Target: translation initiation factor IF-3 from Cbunavirus, possibly a single domain of it.

Target sequence: MNRKTIRAKDVPALQCKTGFIVQRAEADYTIVIRKPNLGEEFQLVDADGKPVSFMSIETAARLLRHIPIRDMRLQML

Starting antibody Fv, with heavy (HC) and light (LC) chains each numbered sequentially: VH: QVQLVQSGAEVKKPGASVKVSCKASGYSPSLSILHWVRQAPGQGLEWMGYIISQLGLIKYNEKFRGKATMTSDTSASTAYMELSSLRSDDTAVYYCARRDIENPAKDYWGQGTTVTVSS VL: DIVMTQSPSTLSASVGDRVTITCKASQDISDYLAWYQQKPGKAPKLLISDATNLASGVPSRFSGSGSGTEFTLTISSLQPDDFATYFCQQDYGQHTTFGQGTKLEIK

The two are predicted to dock like this:
């Protein structure tokens, strides 16, 4: 895996970002943060460095609003 | 089932500080938001801020920025709120409240900690 | 911040009455609204989540309705145990705010 990681507390410092809700499997979604320009993507991780995981798009979107990120995109399988 | 047990009542003089603890028991692997809420005598509920300790995310009500400091010790399943430079109008009951992000109907409150600030 | 305004501030009612408490948000909060009941000396207790979802163990005489900016808590037939203070709470993102509360008193 070549993707850099980021913790939720550090996301506001990116200034310009989009939140991708990425489906990994049925009922398994994660979040990737991308700056507007291609090439900088960050896997959202918890305090243990593990990718965040959600059972639904709605839950992922609720978390994005708390960071906050309002520009949300879906990446389905 | 999650339970929240808070530290006991405190009596303080103006200018002192206080640290309230909120210990969670019971198994819960899901992400949750831990809120701190105060209630002055005869008054309504006032949100102070929250922490999502699993993500290191902390948000303060601006009224309490610089007054309140929220921290957590995940190994002890305990959250803390420290109030500095106490004044008589900080006299209140202080609650911690946990709400599950996945299912907001899973909502748990501590019993409250009475902090009395008197000269 | 999103301001939550409850009405009325105080409500006098008798056992068996139908009671309605309203809550207005200063902006659209979709359905991210909770209703709480609080009795003196006790922590608040969740009644309704997401505007309409009755919490486990809450009697069916309680119901919630509304979306966007206007929300209502209804108690269809008031019981002695229902005399308490009621708060609405918005949970729309990184902030939360409570309404000022509605005290429901015995007439």
């Amino acid at each position: 895996m070549n993707r850099k990681t980021i913790r939720a507390k550090d996301v506001p410092a990116l200034q310009c970002k989009t939140g991708f809700i990425v489906q990994r499997a049925e009922a398994d979604y994660t979040i990737v943060i991308r700056k507007p320009n291609l090439g900088e993507e960050f896997q959202l991780v918890d305090a243990d460095g593990k990718p965040v995981s959600f059972m639904s798009i709605e839950t992922a979107a609720r978390l994005l609003r708390h960071i906050p990120i309002r520009d949300m995109r879906l990446q389905m399988l | 089932q999650v339970q929240l047990v808070q530290s006991g009542a405190e009596v303080k003089k103006p200018g002192a500080s206080v640290k309230v603890s909120c210990k969670a028991s019971g198994y819960s692997p899901s992400l949750s938001i831990l809120h701190w809420v105060r209630q002055a005598p005869g008054q309504g509920l006032e949100w102070m801020g929250y922490i999502i300790s699993q993500l290191g995310l902390i948000k303060y009500n601006e009224k309490f920025r610089g007054k309140a400091t929220m921290t957590s010790d995940t190994s002890a399943s305990t959250a803390y709120m420290e109030l500095s430079s106490l004044r008589s109008d900080d006299t209140a009951v202080y609650y911690c409240a946990r709400r599950d992000i996945e299912n907001p109907a899973k909502d748990y409150w501590g019993q409250g900690t009475t902090v009395t600030v008197s000269s | 911040d999103i301001v939550m305004t409850q009405s009325p501030s105080t409500l006098s009612a008798s056992v068996g009455d139908r009671v309605t408490i309203t809550c207005k948000a200063s902006q659209d909060i979709s359905d991210y609204l909770a209703w709480y009941q609080q009795k003196p000396g006790k922590a608040p207790k969740l009644l309704i989540s997401d505007a309409t979802n009755l919490a486990s163990g809450v009697p069916s005489r309680f119901s919630g309705s509304g979306s966007g900016t206007e929300f209502t808590l209804t108690i269809s037939s008031l019981q002695p145990d229902d005399f308490a203070t009621y708060f609405c709470q918005q949970d729309y993102g990184q902030h939360t705010t409570f309404g000022q509360g509605t005290k429901l008193e015995i007439k």

All structures and binding effects described here are predicted by computation, not measured in a laboratory.

## Candidate 1

Q: What does HC G56→R + LC Y92→L, in CDR-H2 and CDR-L3, do to the starting design?

A: Predicted affinity holds about level, and the starting design is kept. HC G56 only grazes target K9, whereas arginine rests against target A47 but brings its positive charge near target R7. LC L92 turns faint contacts with target R65 and R70 into hydrogen bonds from its backbone. Gains and repulsion may cancel.

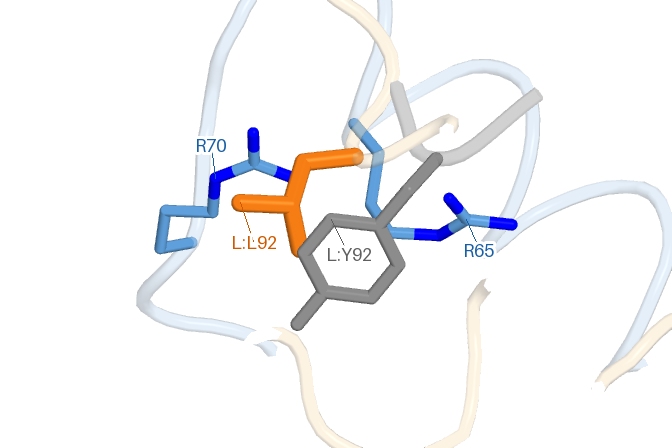
LC Y92→L, with the old side chain in gray, the new one in orange, and target R65 and R70 in blue. The close-ups each come from a single predicted structure, whose polar contacts are dashed; the discussion ignores those that don't recur across predictions.

## Candidate 2

Q: How does HC Y50→L + LC Q94→W, in the same loops, fare?

A: Computed binding goes down, so the pair is dropped. HC Y50 lies against target H66 and hydrogen-bonds to it, while leucine hardly reaches it. HC K59 also loses its bond to the backbone of target I67. LC W94 sits against target P68, as glutamine does. Either replacement could be responsible.

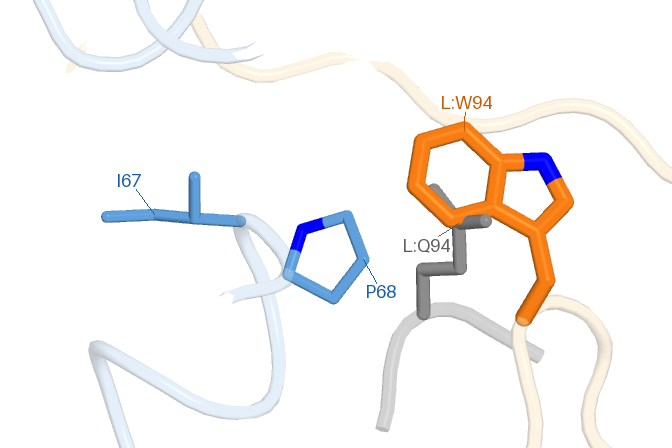
LC Q94→W near target I67 and P68, with the old binder overlaid on the new pose.

## Candidate 3

Q: What follows from LC D91→T + LC G93→L, both in CDR-L3?

A: This candidate is less likely to bind, by the model, and is set aside. The original residues only brush target R65 and H66, and the variant cannot be placed reliably, so contacts do not explain the result. Removing a negative charge near an arginine, or a flexible glycine, might matter.

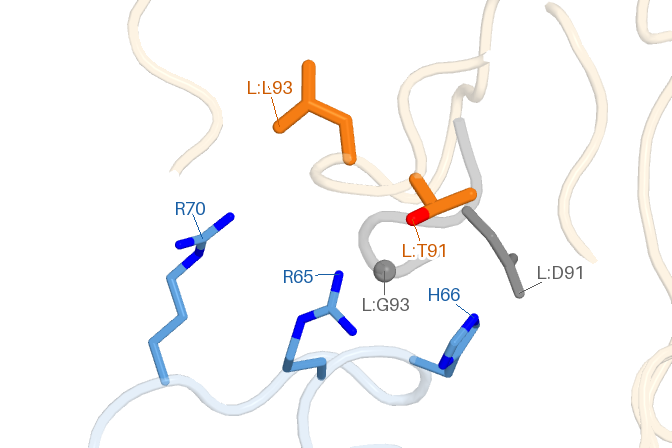
LC D91→T + LC G93→L with target R65, H66 and R70.

## Candidate 4

Q: What happens with HC L57→K alone, in CDR-H2?

A: Predicted affinity falls sharply, and the starting design stays. Leucine rests on target H66, but with lysine the model finds no dependable arrangement of the complex. A positive charge probably suits this spot poorly, with target K9 nearby.

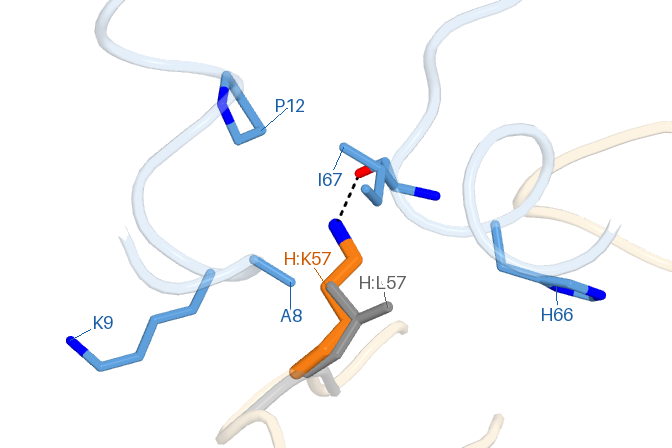
HC L57→K among target A8, K9, P12, H66 and I67.

## Candidate 5

Q: How does HC E102→P, in CDR-H3, compare with the start?

A: Computed binding goes up, making this the best design so far. Glutamate touches target M55 and T59, while proline keeps only T59. Added contact is therefore not the explanation. Proline may steady the loop, or spare it the cost of partly burying a charge.

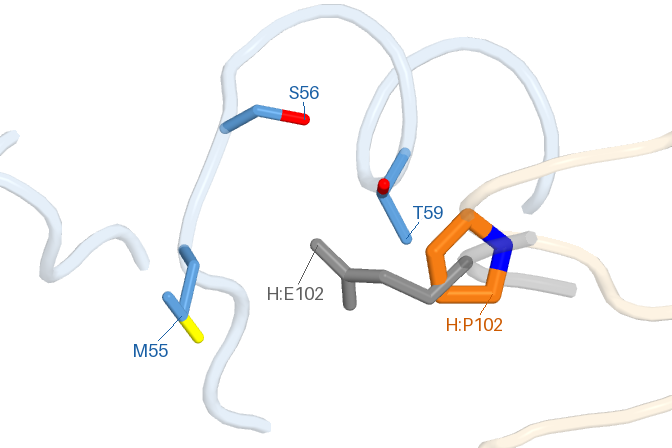
HC E102→P beside target M55, S56 and T59.

## Candidate 6

Q: With HC P102 carried forward, what does HC I52→P + HC G56→S do in CDR-H2?

A: The model rates binding far less likely, and neither replacement is kept. HC I52 skims target H66, and HC G56 skims target K9 and A47. The variant has no trustworthy pose. With so little direct contact to lose, a distorted loop is a plausible cause.

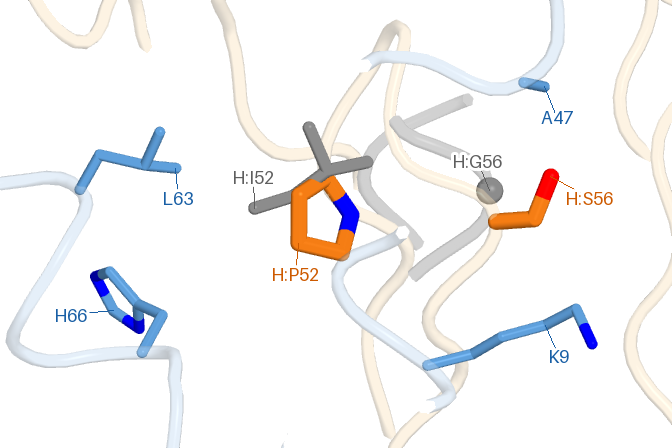
HC I52→P + HC G56→S with target K9, A47, L63 and H66.

## Candidate 7

Q: What is the effect of HC Y50→S + LC G93→Q, in CDR-H2 and CDR-L3?

A: Computed binding is about unchanged, and the best design so far stands. Serine gives up tyrosine's contacts with target H66, and the HC K59 bond to target I67 disappears. LC Q93 just reaches target R65, where glycine has no stable contact. Unless glutamine compensates, HC Y50 is dispensable here, which cautions against blaming its loss alone for candidate 2.

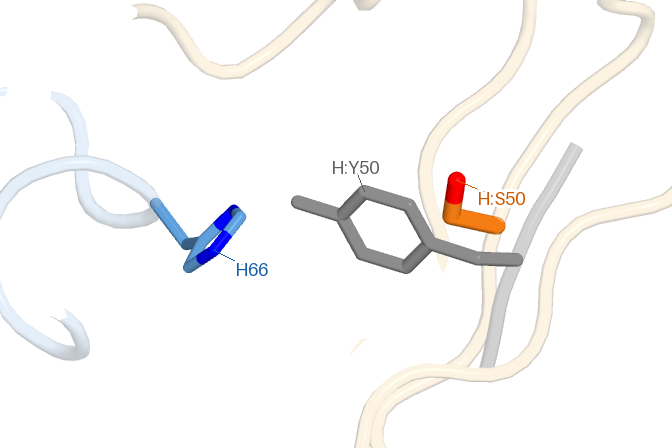
HC Y50→S next to target H66.

## Candidate 8

Q: What does HC P102→T do in CDR-H3?

A: Predicted affinity falls steeply, so proline stays. Proline sits against target T59, which threonine scarcely touches, and a new bond from HC Y50 to the backbone of target H66 does not make up the difference. Proline's fit or rigidity seems to matter, beyond its lack of charge.

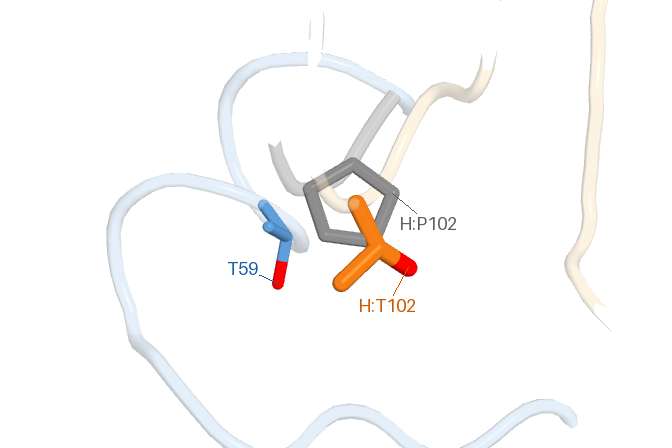
HC P102→T next to target T59.

## Candidate 9

Q: How does HC P104→Q + LC D50→Q, in CDR-H3 and CDR-L2, turn out?

A: Computed binding goes far down, and the pair is discarded. Both original residues engage target R62, HC P104 by packing and LC D50 through a salt bridge. Neutral glutamine cannot reproduce that charge pairing, and no reliable complex emerges. Target R62 looks like an anchor, though the two effects cannot be separated.

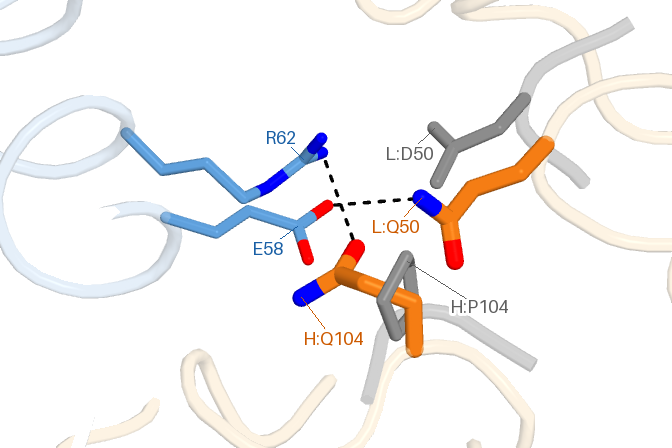
HC P104→Q + LC D50→Q with target E58 and R62.

## Candidate 10

Q: What comes of HC K59→R + LC Y92→W, in CDR-H2 and CDR-L3?

A: Predicted affinity barely moves, and neither is adopted. HC R59 keeps lysine's bond to the backbone of target I67 and also bonds to that of target H66. In the best design so far, LC Y92 bonds through its backbone to target R65 and leans on R70, while tryptophan does both with each arginine. Extra contacts need not improve a prediction.

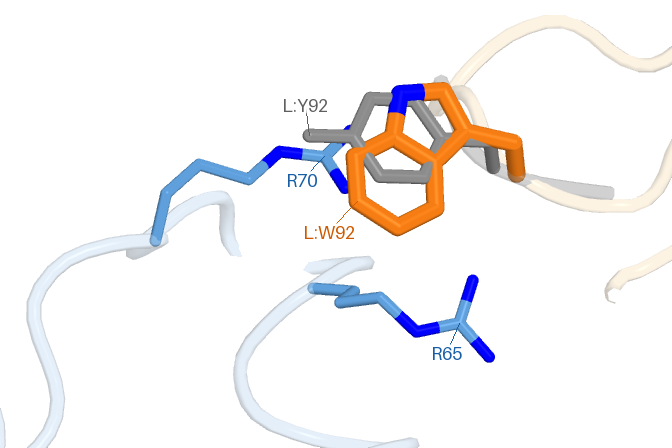
LC Y92→W beside target R65 and R70.

## Candidate 11

Q: What does HC I101→L + LC H95→G, in CDR-H3 and CDR-L3, change?

A: Predicted affinity rises, and both replacements join the best design so far. HC I101 only grazes target T59 and R62, whereas leucine settles against T59, R62 and L63 on the target helix. Branching farther from the backbone may give a better fit. LC position 95 has no lasting target contact before or after, but an indirect contribution remains possible.

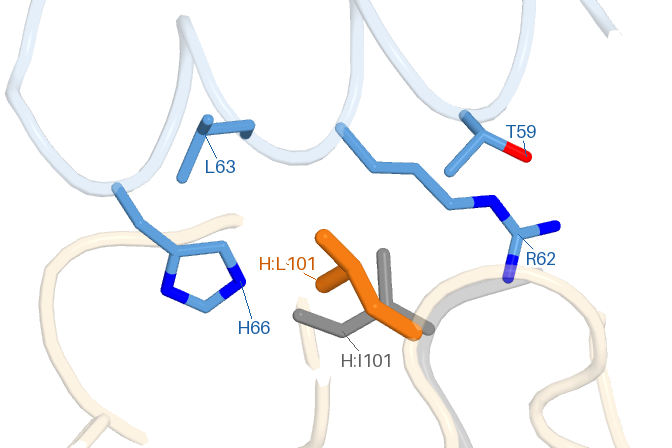
HC I101→L with target T59, R62, L63 and H66.

## Candidate 12

Q: How does the design respond to HC L57→Y + HC P104→W, in CDR-H2 and CDR-H3?

A: It is more likely to bind, by the model, and both are carried forward. HC Y57 trades leucine's contact with target H66 for packing on target A8 and I67, plus a hydrogen bond to the I67 backbone. HC W104 keeps proline's contact with target R62 and extends to H66. Broad aromatic rings generally pair well with arginine and histidine.

Elsewhere, LC D91 gains a salt bridge with target R65, HC L31 reaches target L63, and the HC Y50 bond shifts to the backbone of target H66. HC K59 loses its bond to target I67, and HC L101 its packing on target T59. Neither replacement can take sole credit.

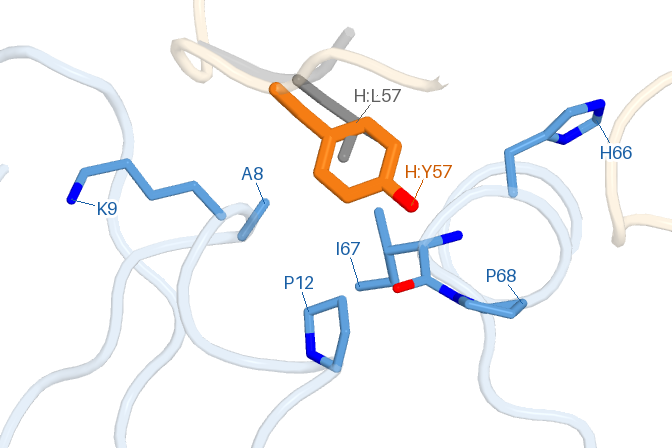
HC L57→Y among target A8, K9, P12, H66, I67 and P68.

## Candidate 13

Q: What results from HC L101→R + LC G93→P, in CDR-H3 and CDR-L3?

A: Computed binding goes down heavily, and the pair is rejected. HC L101 nestles against target R62 and L63 and bonds to R62 through its backbone, while LC G93 brushes target R65. The variant cannot be positioned with confidence. Arginine may be repelled by target R62, or proline may bend CDR-L3 unfavorably.

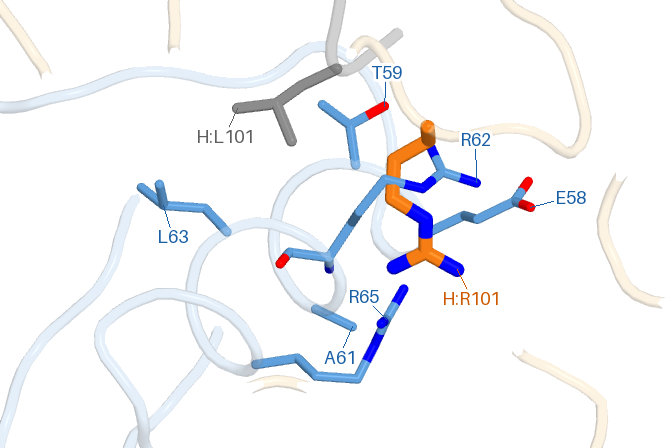
HC L101→R near target T59, R62 and L63, with the variant overlaid on the earlier design's pose.

## Candidate 14

Q: What does HC W104→R do by itself in CDR-H3?

A: Predicted affinity falls, so tryptophan remains. Its ring covers target R62 and H66, whereas arginine makes only glancing contact with target E58 and R62. LC Y92 also loses a hydrogen bond to target R70 and gains a backbone bond to R65. Lost packing and like charges near target R62 are likely causes.

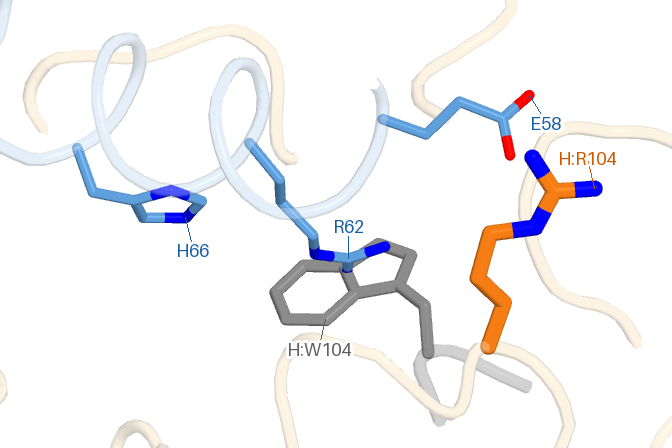
HC W104→R with target E58, R62 and H66.

## Candidate 15

Q: How does HC Y57→W, in CDR-H2, perform?

A: By the model, it is much less likely to bind, and tyrosine is retained. Tryptophan still touches target A8 and I67 and adds K9, but lacks the bond to the I67 backbone. HC L31 also leaves target L63, and LC Y92 loses a bond to target R70. The site appears to favor tyrosine's size and hydroxyl over greater bulk.

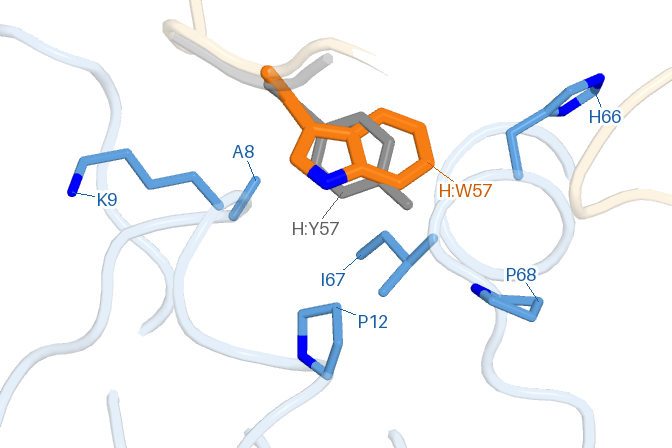
HC Y57→W near target A8, K9 and I67.

## Candidate 16

Q: Where does HC Y50→V + HC L101→H, in CDR-H2 and CDR-H3, lead?

A: Predicted affinity falls a long way, and neither is kept. The pair removes the tyrosine that lies on target H66 and bonds to its backbone, along with the leucine against target R62 and L63. No convincing pose results. Given the tolerance of HC S50 in candidate 7, polar histidine is the likelier culprit, though the surrounding design has since changed.

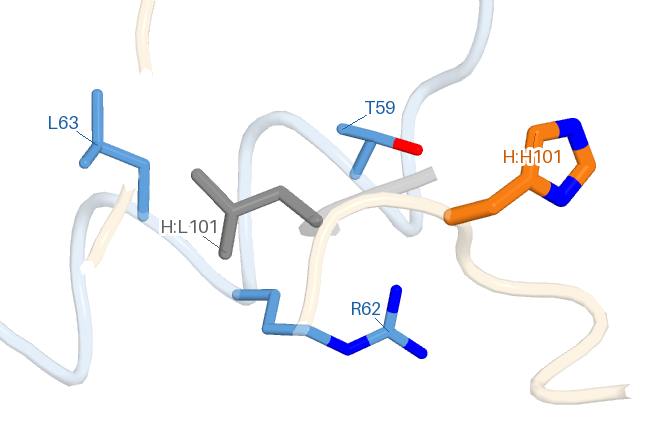
HC L101→H with target T59, R62 and L63, the variant overlaid on the earlier design's pose.

## Candidate 17

Q: What happens with HC I33→H + LC D91→W, in CDR-H1 and CDR-L3?

A: Computed binding goes down greatly, and the best design so far stands. HC I33 rests on target H66, while LC D91 forms a salt bridge and a backbone bond with target R65 and hydrogen-bonds to H66. The variant has no reliable placement. Tryptophan removes the charge and may crowd the site, but histidine could also contribute.

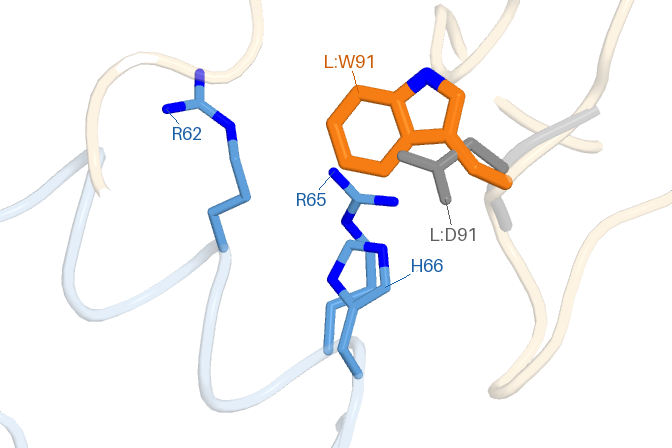
LC D91→W with target R62, R65 and H66, the variant overlaid on the earlier design's pose.

## Candidate 18

Q: What is the effect of LC Y92→H, in CDR-L3?

A: Predicted affinity stays about the same, and tyrosine is kept. Histidine preserves the packing and a hydrogen bond with target R70, losing only the bond from the binder's backbone. A smaller polar ring seems sufficient.

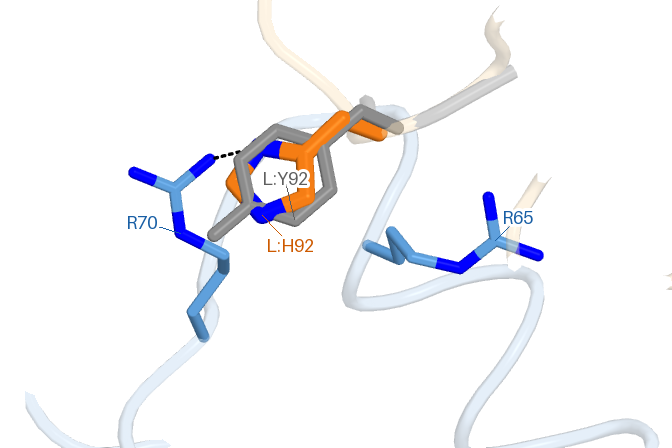
LC Y92→H beside target R65 and R70.

## What the predictions favor

The best design overall is candidate 12, carrying HC L57→Y + HC I101→L + HC E102→P + HC P104→W + LC H95→G. Its predicted affinity is far above that of the start, and its interface is modelled with confidence.

Final sequence: VH: QVQLVQSGAEVKKPGASVKVSCKASGYSPSLSILHWVRQAPGQGLEWMGYIISQLGYIKYNEKFRGKATMTSDTSASTAYMELSSLRSDDTAVYYCARRDLPNWAKDYWGQGTTVTVSS VL: DIVMTQSPSTLSASVGDRVTITCKASQDISDYLAWYQQKPGKAPKLLISDATNLASGVPSRFSGSGSGTEFTLTISSLQPDDFATYFCQQDYGQGTTFGQGTKLEIK

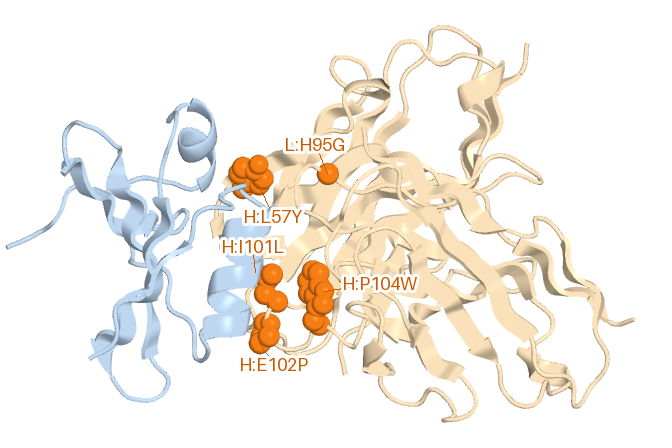
The final complex, with the target in pale blue, the binder in pale orange and the side chains that differ from the start as orange spheres.

The predictions favor nonpolar and aromatic side chains along the target helix from T59 to H66: leucine at HC 101, proline at HC 102 and tryptophan at HC 104. At HC 57 they favor tyrosine, which spans target A8 and I67 and bonds to the target backbone. Acidic LC D50 and LC D91 pair with target R62 and R65 and appear worth keeping. Single replacements support the choices at HC 57, 102 and 104, while the others rest on paired changes. HC L31, HC I33, HC Q54, HC L55 and LC Y32 supply surrounding contacts, and LC 92 appears tolerant of varied side chains.

The predictions argue against positive charge at HC 57 or HC 104, and probably at HC 101, on this arginine-rich surface. They also disfavor tryptophan at HC 57 and threonine at HC 102. Proline at HC 52 or LC 93 deserves caution, since each appears in a pair that sharply lowers computed binding.